# Designing a helical minibinder against a cystatin-B-like protein

A binding site made of strands and loops poses a mixed chemical problem. This one, on a vertebrate cystatin-B-like protein, placed hydrophobic and aromatic groups among acids, bases and amides. A binder had to cover the greasy surface while supplying partners for any polar groups that it took away from water.

Target sequence: MAMMCGGVGCAVPANAETQAMCDQVKVKVEEHTGKKFDKFVAVSFKEQCVHGTNFFIQVDIGNEEYLHFRVHKALTCDEGGKLSLHSVQEGKRQGDEIKYF

Starting binder, 91 residues: SLLRLLLLRRLVRRIVRVAKRYFSKEQVANIREDLELIVRYSRSSEEAIMFISKFKDTGAEFGLDAKEARKFKKEVRKAIRQGARRLRAAA

A model of the two together, with the target as the first chain:
């Protein structure tokens, strides 16, 4: 996974691995929001290297509405790279910047 | 060792203090939590410092303007150098 950022505060376009992470946490995001999502397509993300990696992901949920949510991926040697959903921001629109939360 | 943990926690407190000047209260709480997890799970002072040092780029990655991002990075780097020096002296 490339962690390169071509400028201050830039997001990286989502890739297949981003979508796989979204698919793994989708049920927890639905539980958190109380909604069911027919469309759940990763658009972009930012990553932060901690002990493991924090991913801040923008997801298209249809009807010109987006979510930003944060997931932690543990180091592979710890818990096999377990994903943990941290928080979800609803009510996002196209073009809303992914901010640290 | 207990001294290692106290010195790393001191470093975290200094970085959090820097972050308060640039980020919202909610963002700062998340920064503190992330840094505390690094201290808890790192296996050595060197590993902890490595992960903590990456926080110097948080401002640039998450939307501070270029001037503030450079100031944030400089201040965090200074805190890291001081903390690393103390950890080496205690070893």
């Amino acid at each position: 996974m490339a962690m390169m950022c071509g400028g201050v505060g830039c997001a990286v376009p989502a890739n297949a691995e981003t979508q796989a992470m979204c698919d793994q946490v989708k049920v927890k995001v639905e539980e958190h929001t109380g909604k069911k999502f027919d469309k759940f397509v990763a658009v972009s993300f930012k990553e932060q290297c901690v002990h493991g990696t924090n991913f801040f992901i923008q997801v298209d949920i249809g009807n010109e509405e987006y979510l930003h949510f944060r997931v932690h991926k543990a180091l592979t040697c710890d818990e096999g790279g377990k994903l943990s959903l941290h928080s979800v921001q609803e009510g996002k629109r196209q073009g809303d910047e992914i901010k640290y939360f | 060792s207990l001294l290692r943990l106290l010195l790393l926690r001191r470093l975290v407190r200094r970085i959090v203090r820097v972050a308060k000047r640039y980020f919202s209260k909610e963002q700062v709480a998340n920064i503190r939590e992330d840094l505390e997890l690094i201290v808890r799970y790192s296996r050595s002072s060197e590993e902890a410092i490595m992960f903590i040092s990456k926080f110097k780029d948080t401002g640039a990655e998450f939307g501070l303007d270029a001037k503030e991002a450079r100031k944030f990075k400089k201040e965090v780097r200074k805190a890291i150098r001081q903390g690393a020096r103390r950890l080496r002296a205690a070893a």

The binder met the site with its second and third helices. Each candidate was made from, and compared with, the best design so far, called the working design. Every structure and binding verdict here came from computation rather than experiment.

## 1. E33Q/E47K/F51T

Binder E33 and E47 hydrogen-bonded to target H86 and H51, respectively, and binder F51 lay against target C49, V50 and H51. Our calculations indicated that E33Q/E47K/F51T disfavored complex formation. No reliable pose emerged. Losing an aromatic ring and two acids could have been responsible, but their effects were inseparable.

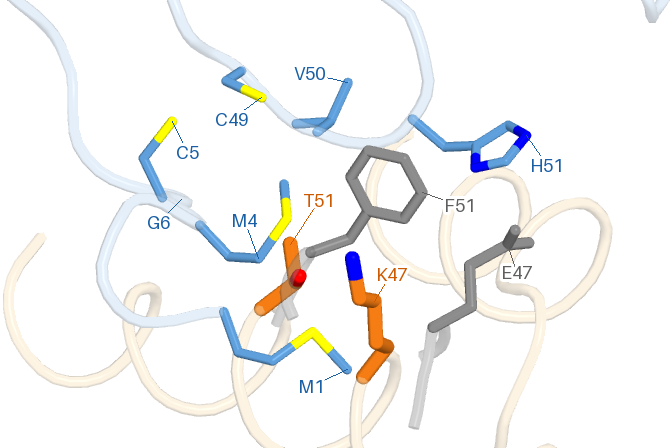
F51T and E47K near target C49, V50 and H51, with old side chains gray, new ones orange and target residues blue. Throughout, dashed lines are the polar contacts of just the one model drawn; some don't hold up in repeat predictions, and the text doesn't count them.

## 2. Y41E/F55Y/F62W

Binder Y41 touched target H51, F55 touched target Q48 and V50, and F62 touched target K46, F56, K99 and Y100. Y41E/F55Y/F62W was flagged for a large predicted affinity gain and became the working design.

E41 kept the H51 contacts, Y55 added a hydrogen bond to target Y100, and W62 reached target G9 while leaving K99. Binder L37 also met target H72. The new hydroxyl and larger ring were plausible contributors, though neither was isolated.

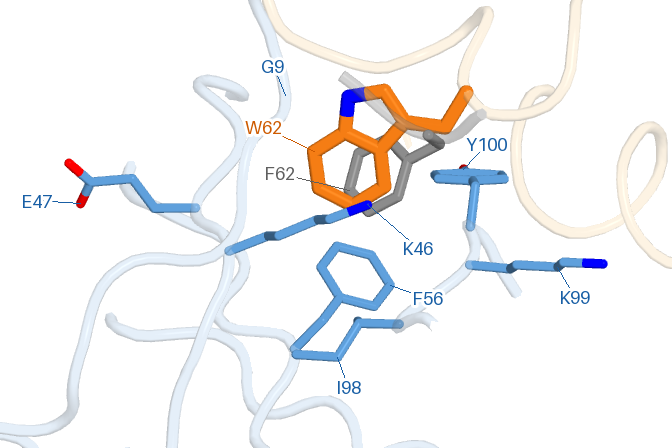
F62W with target G9, K46, F56 and Y100.

## 3. F51V

In the third helix, binder F51 covered target C49, V50, H51 and L75. In silico, the F51V variant's affinity fell far below that of the working design. Valine reached only V50, suggesting that hydrophobicity without the ring's breadth was insufficient.

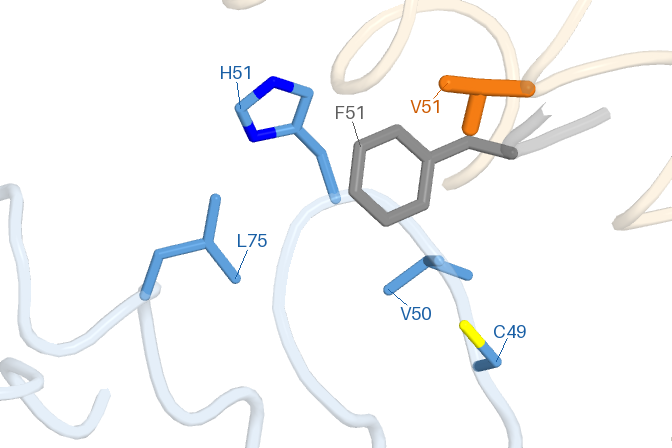
F51V with target C49, V50, H51 and L75.

## 4. E41K

Binder E41 rested on target H51 and shared a backbone hydrogen bond with it. Carrying E41K, the binder was predicted to bind better, and the mutation was kept. Lysine preserved both interactions and added a salt bridge to target D78. A positive charge probably suited this acidic loop better than a negative one.

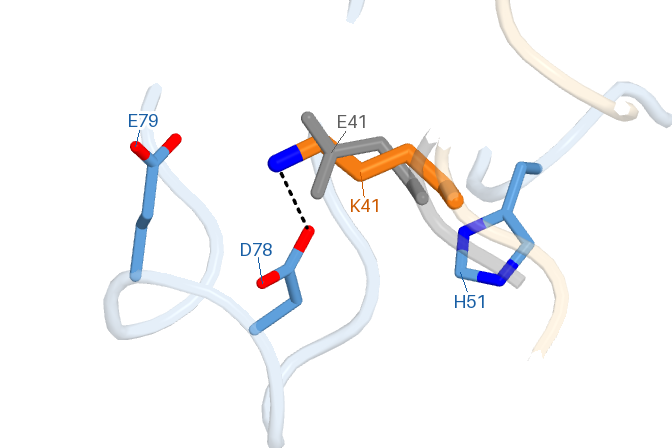
E41K with target H51, D78 and E79.

## 5. W62M

Binder W62 spread across target G9, K46, E47, Q48, F56 and Y100. Our calculations indicated that W62M strongly disfavored complex formation. The variant could not be placed with confidence. In these surroundings, a slender, flexible methionine apparently could not replace the broad indole.

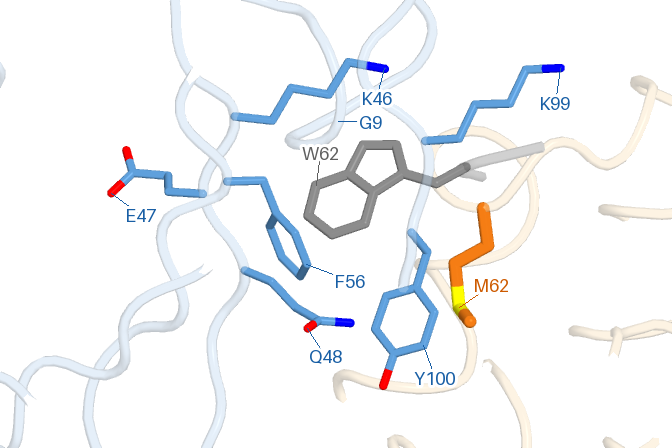
W62M laid onto the earlier pose, with target K46, F56 and Y100.

## 6. E47H/F51R

Binder E47 hydrogen-bonded to target H51, and binder F51 covered target C49 to H51. E47H/F51R drew a flag for a large predicted affinity loss. No dependable pose was found. Arginine's charge would be costly to bury against cysteine and valine, although E47H may have contributed too.

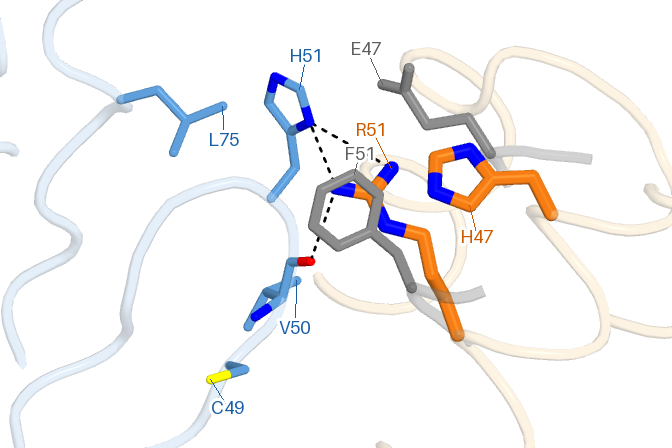
F51R and E47H near target C49, V50 and H51.

## 7. N30S

In the second helix, binder N30 leaned on target Y100 and F101. In silico, affinity declined with N30S. Serine still touched Y100 and hydrogen-bonded to the F101 backbone, but no longer packed against that residue. The new bond seemingly did not repay the lost coverage.

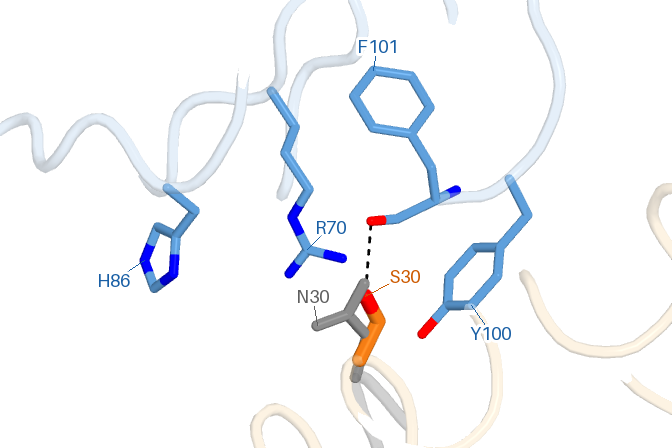
N30S with target Y100 and F101.

## 8. W62E

The indole of binder W62 contacted a patch including target K46, F56 and Y100. Carrying W62E, the binder was severely impaired in predicted binding.

Glutamate formed a salt bridge with target K46 and a hydrogen bond to the Y100 backbone, but it left F56 and approached the like-charged target E97. Binder Q27 and N30 also lost Y100. Repulsion and reduced nonpolar packing probably outweighed the ion pair.

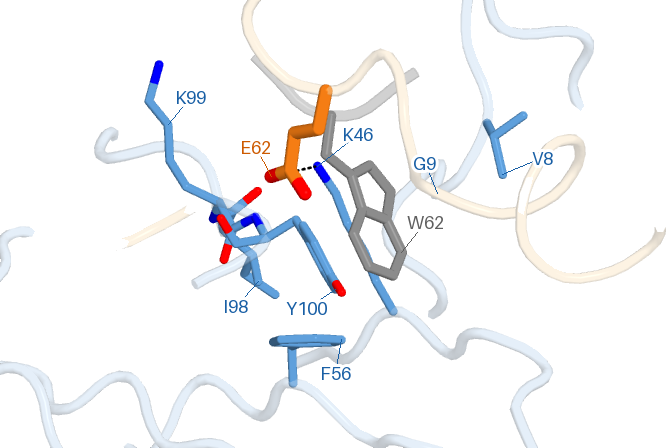
W62E with target K46, F56 and Y100.

## 9. E61D/W62M

Binder E61 only grazed target G7 to G9, while W62 packed broadly from target G9 to Y100. Our calculations indicated that E61D/W62M heavily disfavored the complex. D61 settled against target V8 and G9, hydrogen-bonding to the G9 backbone, but M62 retained only Y100. The added contacts apparently could not make up for the missing indole.

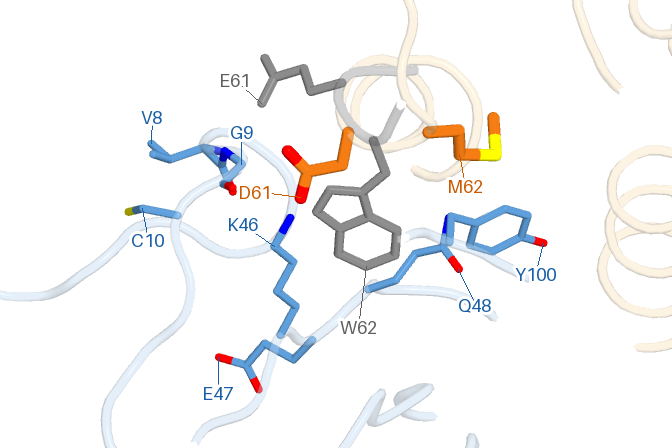
W62M and E61D with target V8, G9, K46 and Y100.

## 10. L37A

Binder L37 lay against target H72. The flag on L37A was a large predicted drop in affinity. Alanine made no lasting target contact, and binder Q27 lost its hydrogen bond to the target Y100 backbone. Leucine's reach may have helped seat the whole second helix.

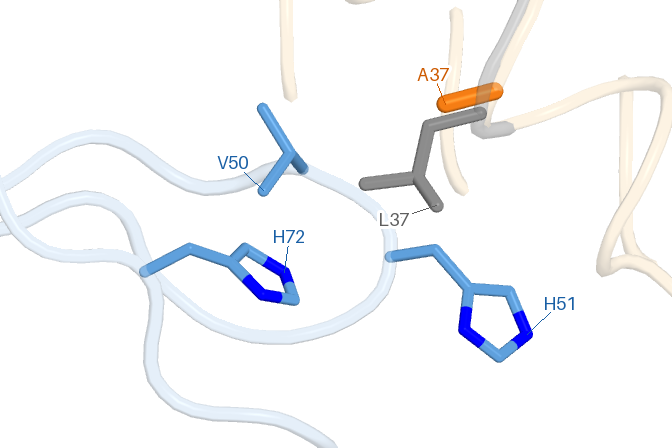
L37A with target V50, H51 and H72.

## 11. N30Q

Binder N30 packed against target Y100 and F101. In silico, N30Q bound far more weakly than the working design. Glutamine kept those contacts and hydrogen-bonded to target R70, but binder I31, E33 and F51 lost interactions with target Y100, H86 and C49, respectively. Since serine had also fared worse, this position seemed sensitive to length in both directions.

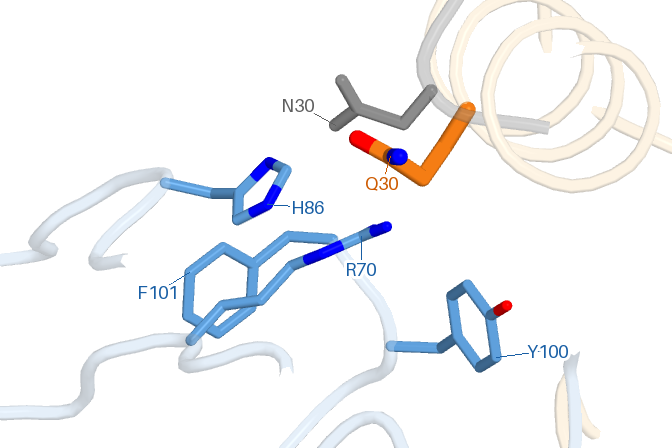
N30Q with target R70, H86, Y100 and F101.

## 12. I31M/D34Y/F51N

Binder I31 touched target Y100, and F51 covered target C49 to H51. Binder D34 touched target V50, hydrogen-bonded to N54 and Y100, and formed a salt bridge with R70. With I31M/D34Y/F51N, the binder was expected to bind much more poorly. No credible pose remained. A charge pair and an aromatic contact were removed together, so no single cause could be assigned.

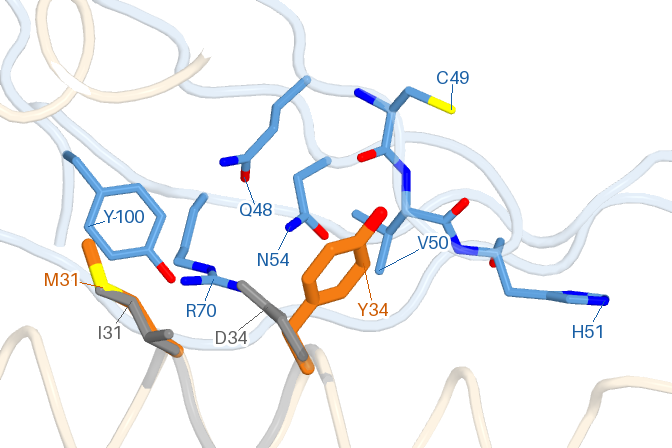
D34Y and I31M laid onto the earlier pose, with target V50, N54, R70 and Y100.

## 13. E33I/S42Q

Binder E33 hydrogen-bonded to target H86, while S42, in a loop, brushed target H51. Our calculations indicated that E33I/S42Q strongly disfavored association. Both new residues made only glancing contact, and the pose shifted, with binder Q27, N30 and I31 losing interactions with target Y100. Isoleucine's inability to hydrogen-bond through its side chain was one possible cause.

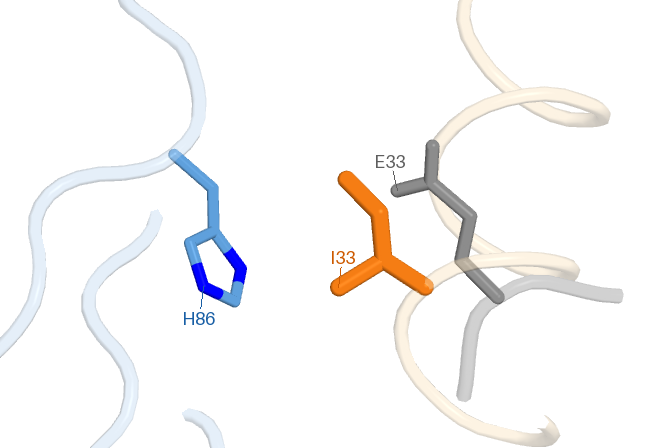
E33I with target H86.

## 14. Y55F/W62M

Binder Y55 touched target Q48 and V50 and hydrogen-bonded to Y100, which W62 also contacted. Y55F/W62M was flagged for a steep predicted loss of affinity. Its pose was unresolved. W62M alone had done likewise, so this candidate revealed little about the tyrosine hydroxyl.

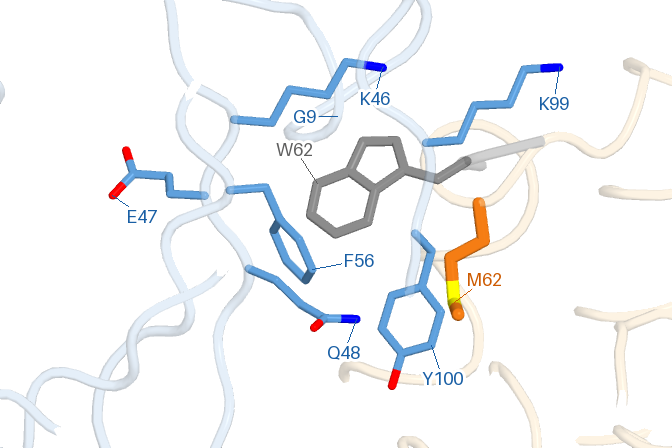
W62M laid onto the earlier pose, with target Q48, F56 and Y100.

## 15. G59T/W62M

Binder G59 scarcely touched target Q48, and W62, a helical turn away, covered the patch around target F56. In silico, the G59T/W62M variant's affinity improved, and it became the working design.

T59 hydrogen-bonded to target Q48 and packed against Y100, and binder T58 also bonded to Q48. M62 contacted target K46, F56, K99 and Y100, with a backbone-to-backbone hydrogen bond to Y100, although binder E47 lost target H51. Comparison with candidate 5 showed that methionine's value depended on its neighbor. Threonine probably supplied anchoring that glycine could not, but it was never tried alongside tryptophan.

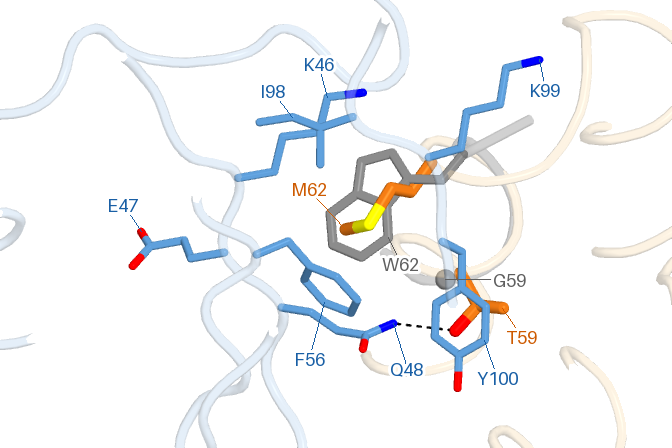
W62M and G59T with target K46, Q48, F56, K99 and Y100.

## 16. T59V

Binder T59 hydrogen-bonded to target Q48 and touched Y100. Carrying T59V, the binder was greatly weakened in modelled binding. Valine kept the Y100 contact but lost the hydrogen bond, and binder M62 left target K99. Because valine and threonine have nearly the same shape, the hydroxyl was the likely difference.

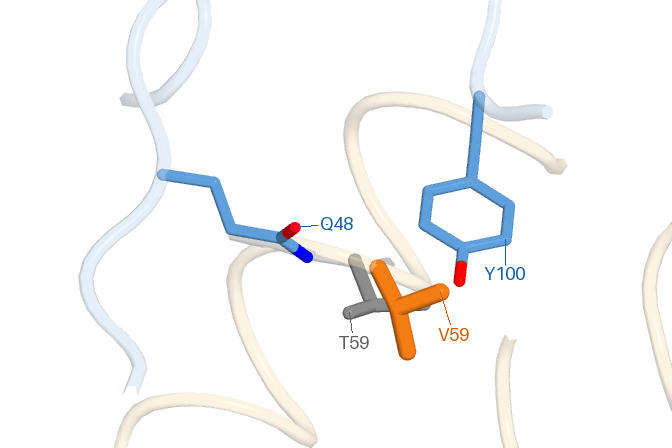
T59V with target Q48 and Y100.

## 17. D34S/K54A

Binder D34 paired with target R70 and hydrogen-bonded to Y100, whereas binder K54 only skimmed target C49. Our calculations indicated that D34S/K54A sharply disfavored complex formation. S34 made only faint contacts, A54 made no persistent ones, and binder K41 lost its bridge to target D78. Removing the carboxylate was the likelier cause, though it was not tested alone.

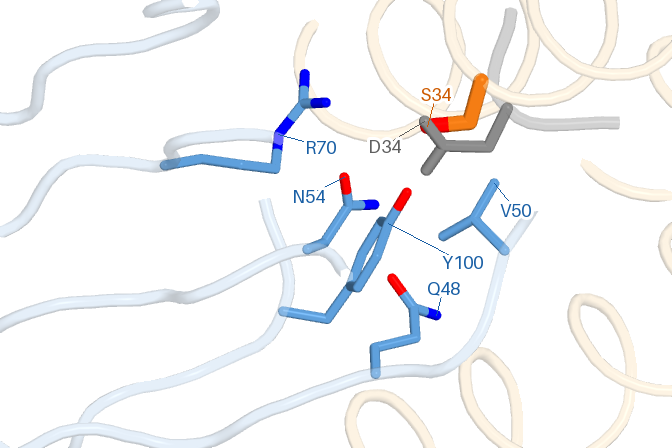
D34S with target N54, R70 and Y100.

## 18. K41R

Binder K41 contacted target H51 and formed salt bridges with D78 and E79. K41R was flagged as making little predicted difference to affinity, and lysine stayed. Arginine kept H51 and E79 but not D78, suggesting that positive charge mattered more than the exact pairing.

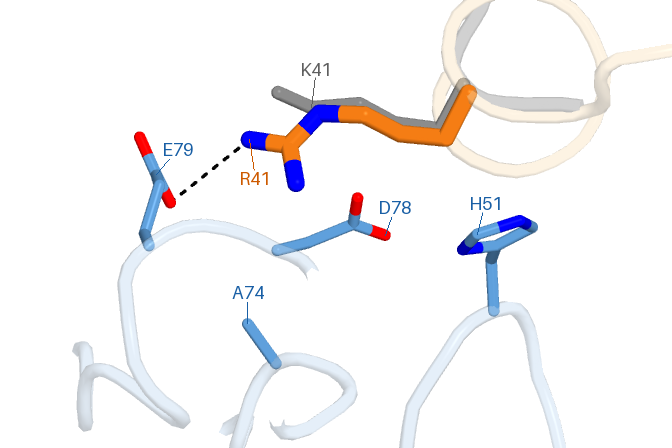
K41R with target H51, D78 and E79.

## What the predictions favored

The best design was candidate 15, which differed from the start by Y41K/F55Y/G59T/F62M. It had a confidently modelled interface and was predicted to bind far better than the starting binder.

Final sequence: SLLRLLLLRRLVRRIVRVAKRYFSKEQVANIREDLELIVRKSRSSEEAIMFISKYKDTTAEMGLDAKEARKFKKEVRKAIRQGARRLRAAA

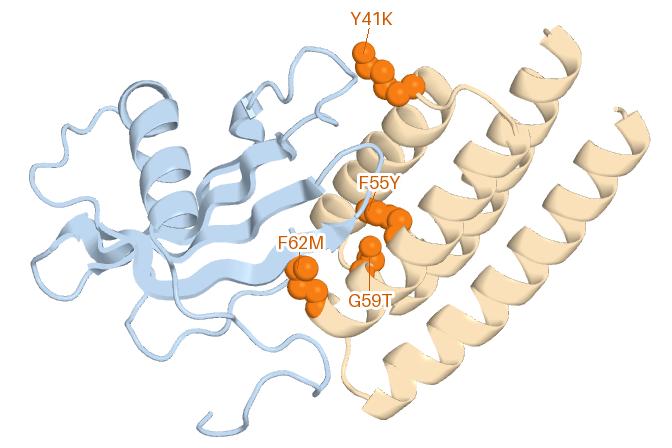
The final complex, with the target pale blue, the binder pale orange and side chains that differ from the start as orange spheres.

Target Y100 was the hub, surrounded by binder Q27, N30, I31, D34, Y55, T59 and M62. On the second helix, the predictions favored asparagine's length at 30, leucine at 37 against target H72, and a positive charge at 41 facing target D78 and E79. Acids at 33 and 34, partnering target H86 and R70, also looked worth keeping, although they were changed only in combinations.

On the third helix, the predictions favored phenylalanine at 51 over target C49 to H51, and threonine's hydroxyl at 59 for target Q48. Tyrosine at 55 bonded to target Y100, but its separate value remained untested. Position 62 needed a large, mostly nonpolar side chain against target F56 and Y100: tryptophan served with G59, and methionine only with T59.

The changes to avoid were shrinking the side chains at 37 or 51, resizing 30, removing the hydroxyl at 59 and placing an acid at 62. A new hydrogen bond or salt bridge tended to help predicted binding only when the surrounding packing survived.